# A nanobody against a bacterial response regulator

An aspartate, its negative charge set in a loop rich in methionine and leucine, marks this site on a bacterial response regulator.

The target sequence, possibly a single domain, is: MTKRILIAEDDLMSSEMLATFARGKGYEVVAVLDGVELLTMLAEQQFDVIITDLMMATLDGASATEIMRMLEITTPVIALTALSADEIELVKDKFIKVYQKPCDFNALFECVSLLTGEAA

The starting nanobody is: QVQLQESGGGSVQPGGSLTLSCAASGYTENIVLMGWFRQAPGKENEGVAAILTEIPLTTYADSVKGRFTISRDNAKDTVYLRMNSLKPEDTAIYYCASKLKNGSFLFLFDYWGQGTQVTVSS

Predicted starting complex, target first:
């Protein structure tokens, strides 16, 4: 059963690098550009893990995650963000894990592997 | 800035119906989410229903599912809460809240109304 990752990232180069790495690990990937598209996609399809930036235009990743929970969507959410450590501290309880950019993708995908039950 | 004004509150017998309105004014084109919250005497504020403005996604508290409907007027910046099959435990002050595009990432809702009283008395 192929595990599916939803990526919300408004920088297209960063999104494609992340998606390419995830596909190289055997995941299916859907990528969206903001929190509204993230919620739209979650209304239409199921995913095993969400990776989201926090600072996105239109709707930020922290707000989108809270709305997800109001919609009773329990999919684990990993944040990947350029925010400072102090800013991350204020919102990290909304996420199962927060990584600061630049992020070691091997570390990120070890976390994804644990969340999806995939063999490392 | 956004201002929110609730209306439509009142008293009703159990089993009755009311429709609340929340009219938004100001920079309303930036609203992405509107919601209803309520606070009963001696209880914490609880979310009741919410609606996204750009896509037709709605959510409801378990306690009101099937009885309450949130909707939005496409032509106006107004959100409605139709409350059917009302129960005494629905008695509360009902608040409207809004989330703006590029609003705070620290708190979901940026602006709140002053509330409207709903009383369901047997």
């Amino acid at each position: 059963m192929t595990k599916r990752i939803l990526i919300a990232e408004d920088d297209l180069m960063s999104s494609e690098m992340l998606a390419t790495f995830a596909r190289g690990k055997g995941y299916e990937v859907v990528a969206v550009l903001d929190g509204v598209e993230l919620l739209t996609m979650l209304a239409e399809q199921q995913f095993d893990v969400i990776i989201t930036d926090l600072m996105m235009a239109t709707l930020d990743g922290a707000s989108a995650t809270e709305i997800m929970r109001m919609l009773e969507i329990t999919t684990p959410v990993i944040a990947l963000t350029a925010l400072s450590a102090d800013e991350i501290e204020l919102v990290k309880d909304k996420f199962i894990k927060v990584y600061q950019k630049p992020c070691d993708f091997n570390a990120l995908f070890e976390c994804v592997s644990l969340l999806t039950g995939e063999a490392a | 800035q956004v201002q929110l004004q609730e209306s439509g509150g009142g008293s009703v017998q159990p089993g009755g119906s009311l429709t609340l309105s929340c009219a938004a004014s100001g920079y309303t084109e930036n609203i992405v989410l509107m919601g209803w919250f309520r606070q009963a005497p001696g209880k914490e504020n609880e979310g009741v229903a919410a609606i996204l403005t750009e896509i037709p996604l709605t959510t409801y508290a378990d306690s009101v599912k099937g009885r309450f409907t949130i909707s939005r007027d496409n032509a106006k910046d107004t959100v409605y809460l139709r409350m059917n099959s009302l129960k005494p435990e629905d008695t509360a002050i009902y608040y409207c809240a809004s989330k703006l595009k590029n609003g705070s990432f620290l708190f979901l809702f940026d602006y709140w109304g002053q509330g409207t009283q709903v009383t369901v008395s047997s």

Every structure and effect described here is computed, and none rests on a binding measurement. Numbering runs sequentially along each chain and follows no antibody scheme. Edits are always in the binder, and each variant is compared with the parent sequence, the best design up to that point.

## The CDR loops across the site

Problem: What does Ala50Val/Phe105Pro/Leu106Phe do? In CDR2, Ala50 grazes target Met70. In CDR3, Phe105 covers target Met55, Asp60, Leu83, Glu87 and Val91, and Leu106 meets target Leu90.

Solution: The combination is predicted to be helpful and becomes the parent sequence. Val50 rests against target Met70, Pro105 keeps target Met55 and Asp60, and Phe106 spans target Leu83, Glu87, Leu90 and Val91. The aromatic ring may serve this largely hydrophobic patch better from position 106, though no edit can be credited alone.

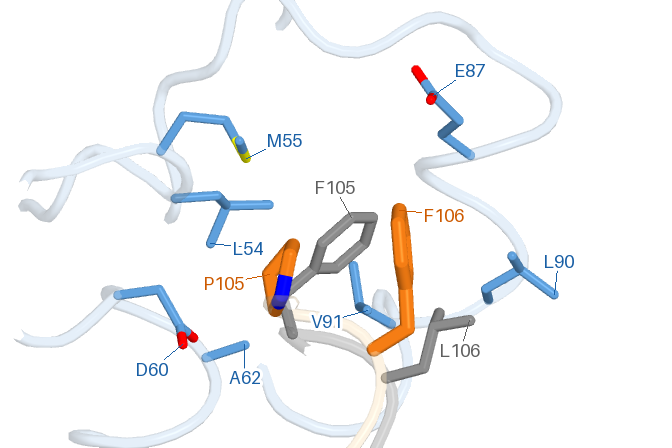
Phe105Pro/Leu106Phe near target Met55, Asp60, Glu87, Leu90 and Val91, with old side chains gray, new ones orange and target residues blue. Only one of the repeated predictions is pictured each time, with dashes for its possible hydrogen bonds; the text follows the consensus of the predictions, so the two can differ.

Problem: How does Val32Gln/Thr59Ile/Leu108His fare? Val32 in CDR1 brushes target Val36, Thr58 and Leu59, Thr59 in CDR2 touches target Leu71, and Leu108 in CDR3 lies along target Ser63, Glu66 and Ile67.

Solution: It is predicted to be very harmful. No reliable binding pose emerges, so contacts cannot explain the result, although polar groups may suit the two formerly hydrophobic positions poorly.

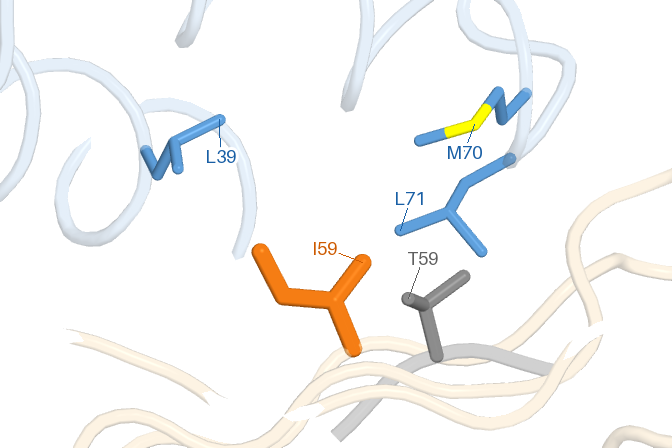
Thr59Ile beside target Leu39, Met70 and Leu71.

Problem: What about Leu33Met/Pro105His/Phe107His? Leu33 in CDR1 touches target Leu59 and Ile67, Pro105 meets target Met55 and Asp60, and Phe107 in CDR3 skims target Ser63.

Solution: These edits are predicted to be strongly harmful. Met33 keeps only target Ile67, while both histidines retain their predecessors' partners. So small a change in contacts leaves the large loss unexplained.

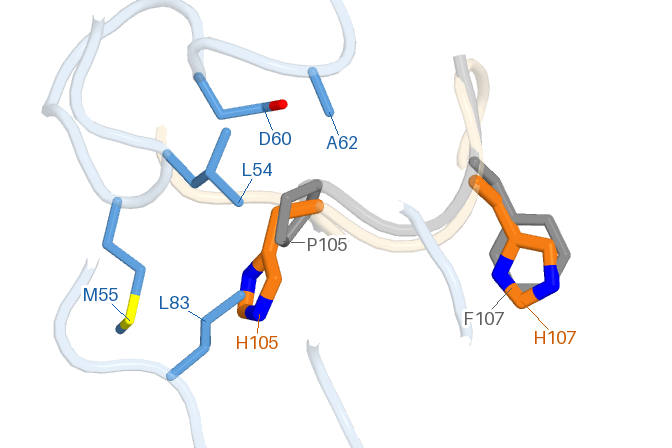
Pro105His/Phe107His near target Met55, Asp60 and Leu83.

Problem: What happens with Thr59Trp, where the threonine touches target Leu71?

Solution: The edit is predicted to be helpful and enters the parent sequence. Trp59 lies against target Met70 and Leu71 and hydrogen-bonds to the Met70 backbone. Its broad ring probably covers these hydrophobic residues more fully. Elsewhere, binder Glu54 gains contact with target Val36.

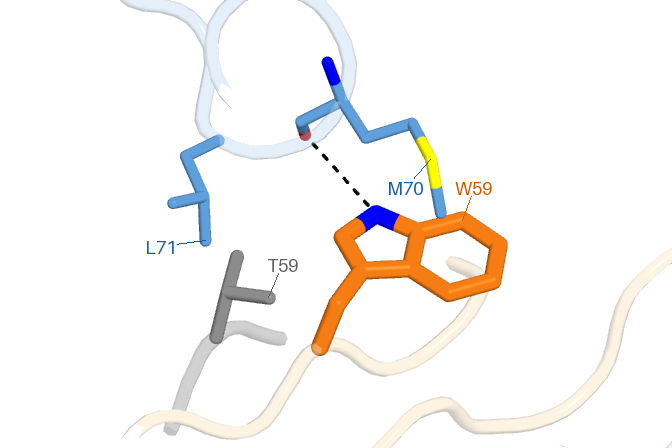
Thr59Trp beside target Met70 and Leu71.

## The target's Asp60 loop and its surroundings

Problem: What does Lys99Arg do? This CDR3 lysine forms a salt bridge with target Asp60, hydrogen-bonds to target Ser63, and rests against target Leu59 and Ser63.

Solution: Although it preserves the charge, the edit is predicted to be very harmful. Arg99 keeps both polar bonds but loses the close packing, and binder Phe106 leaves target Leu83. The bulkier guanidinium group probably fits poorly where a slender lysine sits well.

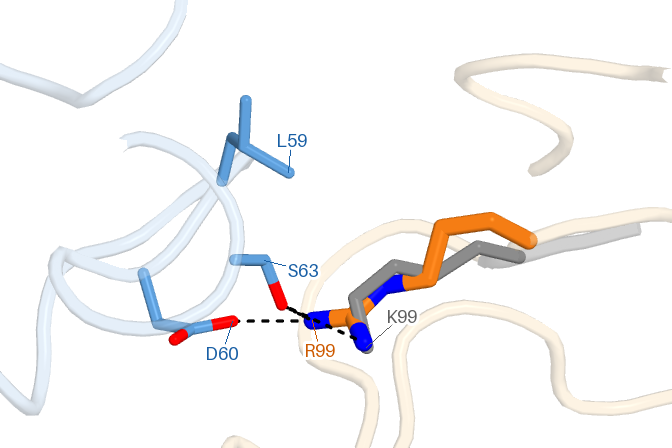
Lys99Arg among target Leu59, Asp60 and Ser63.

Problem: How does Leu100Val fare, given that this CDR3 leucine only grazes target Thr58?

Solution: It is predicted to be harmful. Val100 makes the same faint contact, but binder Lys99 loses its packing against target Ser63, and binder Trp59 leaves target Leu71. The β-branched valine may alter the loop's shape.

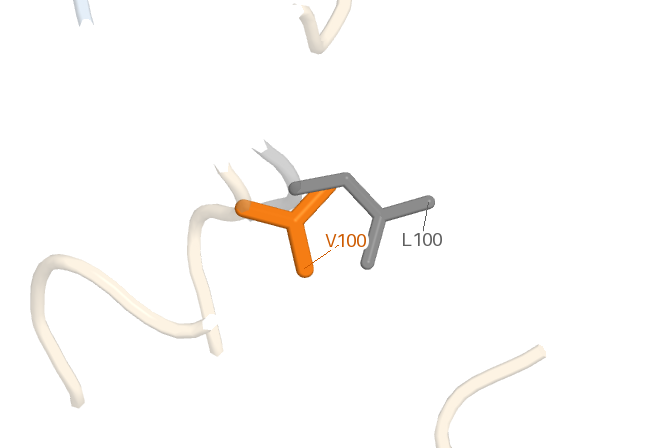
Leu100Val, with no target residue close enough to be drawn.

Problem: What follows from Val32Ile/Trp59Ile/Lys99Leu? Val32 brushes target Val36, Thr58 and Leu59, Trp59 covers target Met70 and Leu71, and Lys99 engages target Leu59, Asp60 and Ser63.

Solution: The variant is predicted to be severely harmful, and the pose shifts. Ile32 meets target Thr58 and Leu59, Ile59 meets target Leu39 and Leu71, and Leu99 keeps only target Leu59. Losing the salt bridge and the tryptophan's hold on Met70 plausibly contributes.

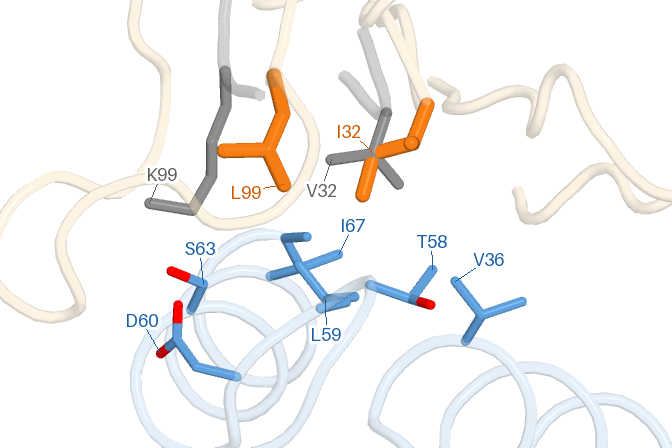
Val32Ile/Lys99Leu near target Val36, Thr58, Leu59, Asp60 and Ser63.

## The target's hydrophobic patches

Problem: What does Trp59Leu do alone? The tryptophan covers target Met70 and Leu71 and bonds to the Met70 backbone.

Solution: A strongly harmful effect is predicted. Leu59 in the binder reaches only target Leu71, and binder Glu54 and Leu57 lose their contacts. Hydrophobicity alone seems insufficient: leucine has neither the ring's breadth nor a side-chain hydrogen-bond donor.

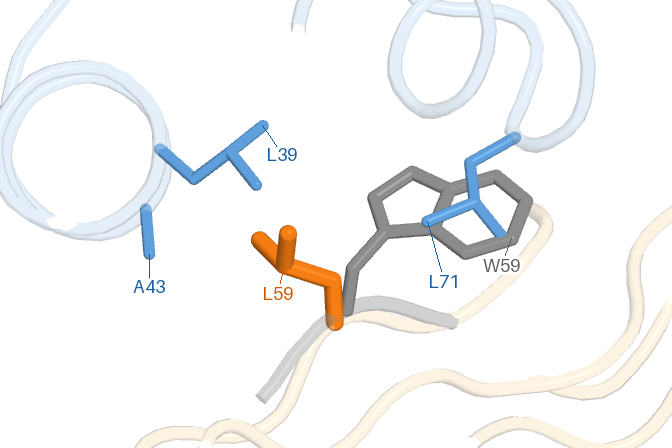
Trp59Leu near target Leu39, Ala43 and Leu71, with the old binder laid onto the new pose.

Problem: What about Phe106Ser, which replaces the ring spanning target Leu83, Glu87, Leu90 and Val91?

Solution: This edit is predicted to be harmful. Ser106 only skims target Leu90 and Val91, probably leaving the patch exposed. That supports a role for the phenylalanine itself.

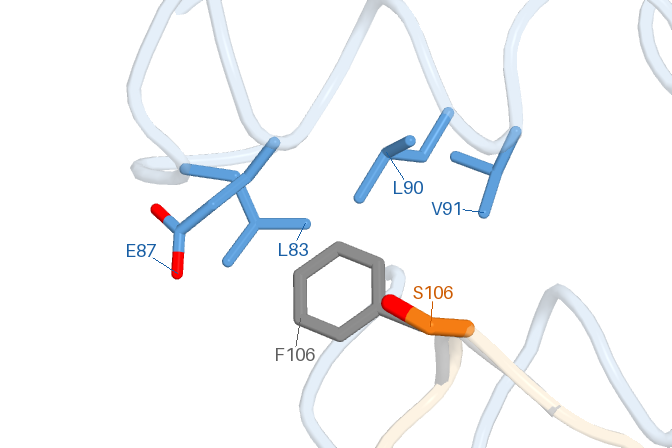
Phe106Ser facing target Leu83, Glu87, Leu90 and Val91.

Problem: How does Leu57Trp fare? This CDR2 leucine rests on target Leu71.

Solution: The prediction is that it is harmful. Trp57 reaches target Leu39, Ala43, Leu71 and Ile73, while binder Ile55 moves from target Val36 to Leu39. Wider contact is not necessarily better, and the ring may displace its own loop.

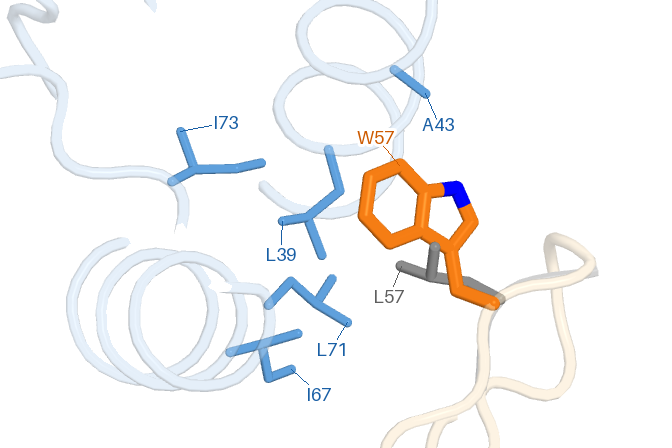
Leu57Trp among target Leu39, Ala43, Leu71 and Ile73.

## The centre and rim of the interface

Problem: What does Ile55Leu/Lys99Arg/Leu108Ile do? Ile55 in CDR2 touches target Val36, Lys99 pairs with target Asp60, and Leu108 lines target Ser63, Glu66 and Ile67.

Solution: Together they are predicted to be very harmful, and no dependable pose is found. Lys99Arg is damaging alone and could account for this, so the other edits cannot be judged.

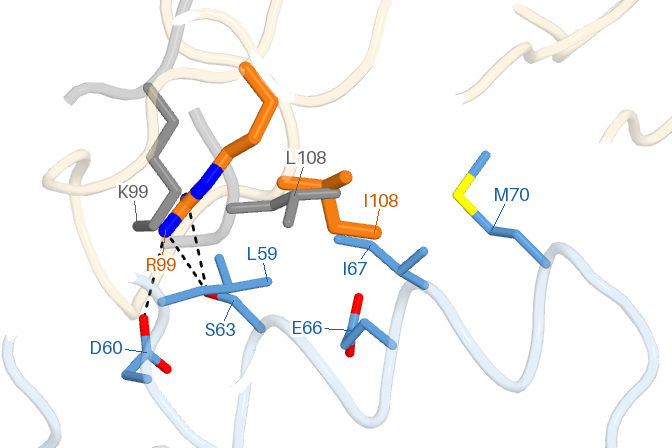
Lys99Arg/Leu108Ile near target Leu59, Asp60, Ser63, Glu66 and Ile67.

Problem: What about Asn30Asp/Lys99His/Asn102Gly? Asn30 in CDR1 has no lasting target contact, Lys99 bonds to target Asp60 and Ser63, and Asn102 in CDR3 hydrogen-bonds to the backbone of target Thr58.

Solution: The set is predicted to be harmful. Asp30 stays clear, Gly102 makes backbone bonds with target Ala57 and Thr58, and His99 merely brushes target Leu59, Asp60 and Ser63. Shorter and mostly uncharged, histidine loses the salt bridge, a likely cost.

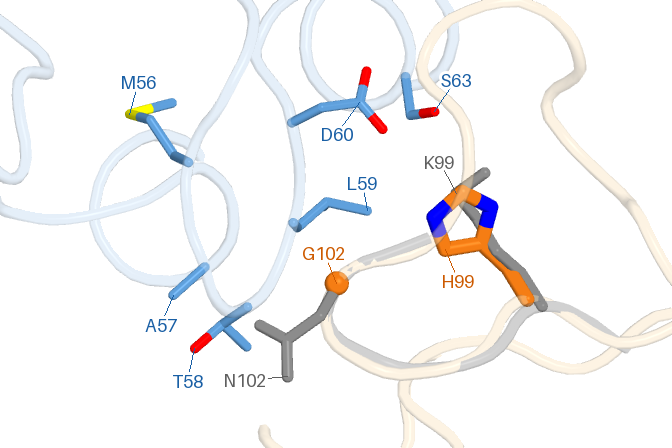
Lys99His/Asn102Gly near target Ala57, Thr58, Leu59, Asp60 and Ser63.

Problem: How does Glu54Leu/Trp59Thr/Phe107Lys fare? Glu54 in CDR2 touches target Val36, Trp59 covers target Met70 and Leu71, and Phe107 skims target Ser63.

Solution: It is predicted to be harmless but brings no clear gain, so the parent sequence stays. Leu54 and Lys107 keep the same partners, and Thr59 touches target Met70 and Leu71 without the hydrogen bond. A salt bridge appears between framework Lys65 and target Glu72, perhaps offsetting the missing ring.

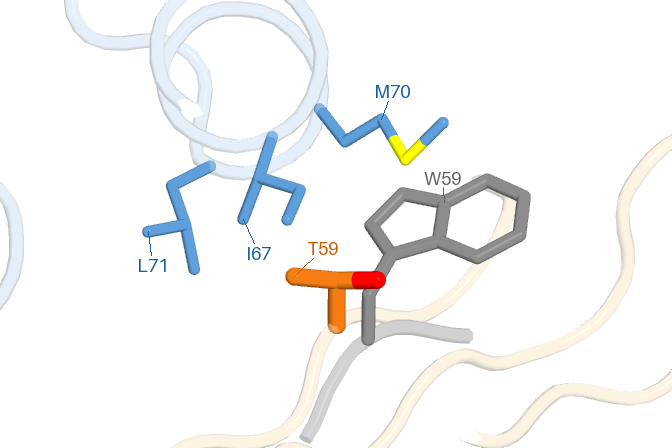
Trp59Thr beside target Ile67, Met70 and Leu71.

Problem: What happens with Glu54Asp/Trp59Thr/Asn102Asp? Glu54 meets target Val36, Trp59 holds target Met70 and Leu71, and Asn102 bonds to target Thr58.

Solution: Here the edits are predicted to be harmful. Thr59 and Asp102 preserve their predecessors' contacts, hydrogen bonds included, while Asp54 hardly reaches target Val36. That looser contact, the smaller residue at 59, or a new negative charge near target Asp60 could each contribute.

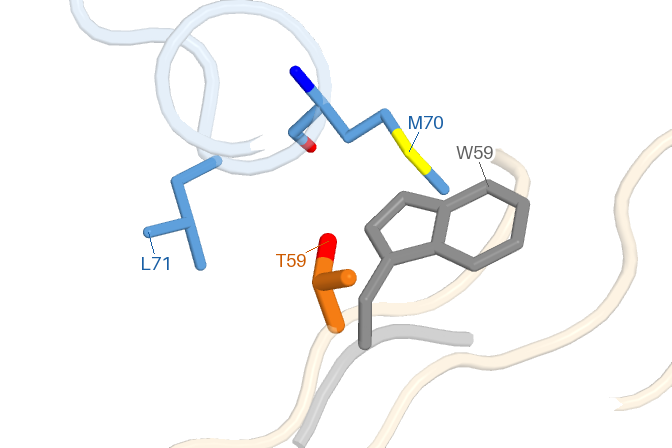
Trp59Thr beside target Met70 and Leu71.

Problem: What does Ile55Phe/Pro105Trp/Phe106Met do? Ile55 touches target Val36, Pro105 meets target Met55 and Asp60, and Phe106 covers the patch around target Leu90.

Solution: The result is predicted to be highly harmful. Phe55 moves to target Thr40, Trp105 extends to target Leu83, Glu87 and Val91, and Met106 keeps only target Leu90. CDR3 thus resembles its starting arrangement, while binder Val50, Glu54 and Leu57 lose contacts. The added bulk may unseat CDR2.

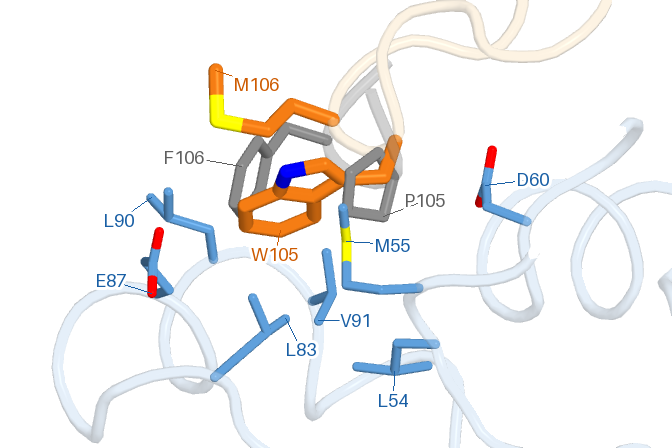
Pro105Trp/Phe106Met near target Met55, Asp60, Leu83, Glu87, Leu90 and Val91.

Problem: What about Asp110Glu, at a CDR3 position with no persistent target contact?

Solution: It is predicted to be helpful and joins the parent sequence. Glu110 makes no persistent contact either, so the interface does not explain the gain.

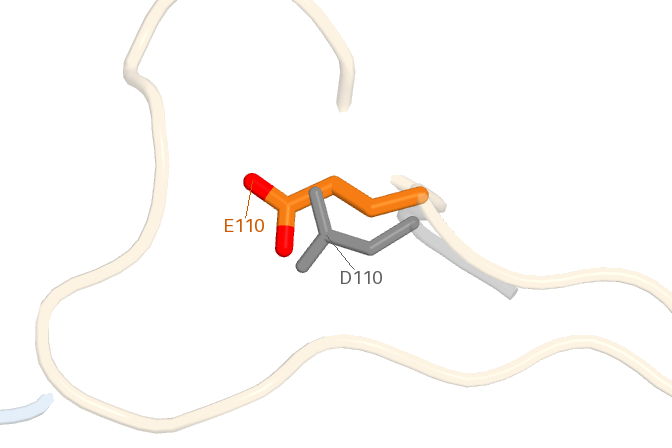
Asp110Glu, with no target residue near enough to be drawn.

## What the target wants

The best design carries Ala50Val/Thr59Trp/Phe105Pro/Leu106Phe/Asp110Glu and is predicted to be far better than the start, with a confidently modelled interface.

Its sequence is: QVQLQESGGGSVQPGGSLTLSCAASGYTENIVLMGWFRQAPGKENEGVAVILTEIPLTWYADSVKGRFTISRDNAKDTVYLRMNSLKPEDTAIYYCASKLKNGSPFFLFEYWGQGTQVTVSS

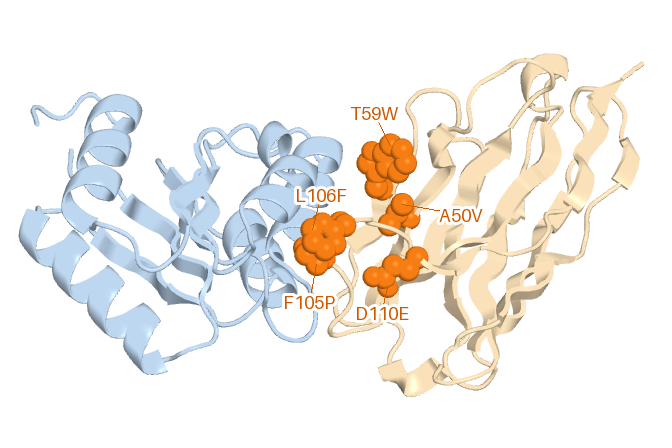
The whole final complex, with the target pale blue, the binder pale orange and the side chains that differ from the start as orange spheres.

The predictions favor lysine at binder position 99, pairing with target Asp60 and fitting against target Leu59 and Ser63. They favor phenylalanine at 106 over the patch around target Leu90, alongside a compact proline at 105. Tryptophan at 59 suits target Met70 and Leu71, although threonine is tolerated in one combination.

Binder Val50 against target Met70, Leu108 along the target helix at Ile67, and Asn102 bonded to the target Thr58 backbone complete the core of the modelled interface, though none is tested alone. Glutamate is preferred at 110 for reasons that remain unclear.

The predictions argue against replacing binder Lys99, even with arginine, and against tryptophan at 57, leucine at 59, valine at 100 and serine at 106.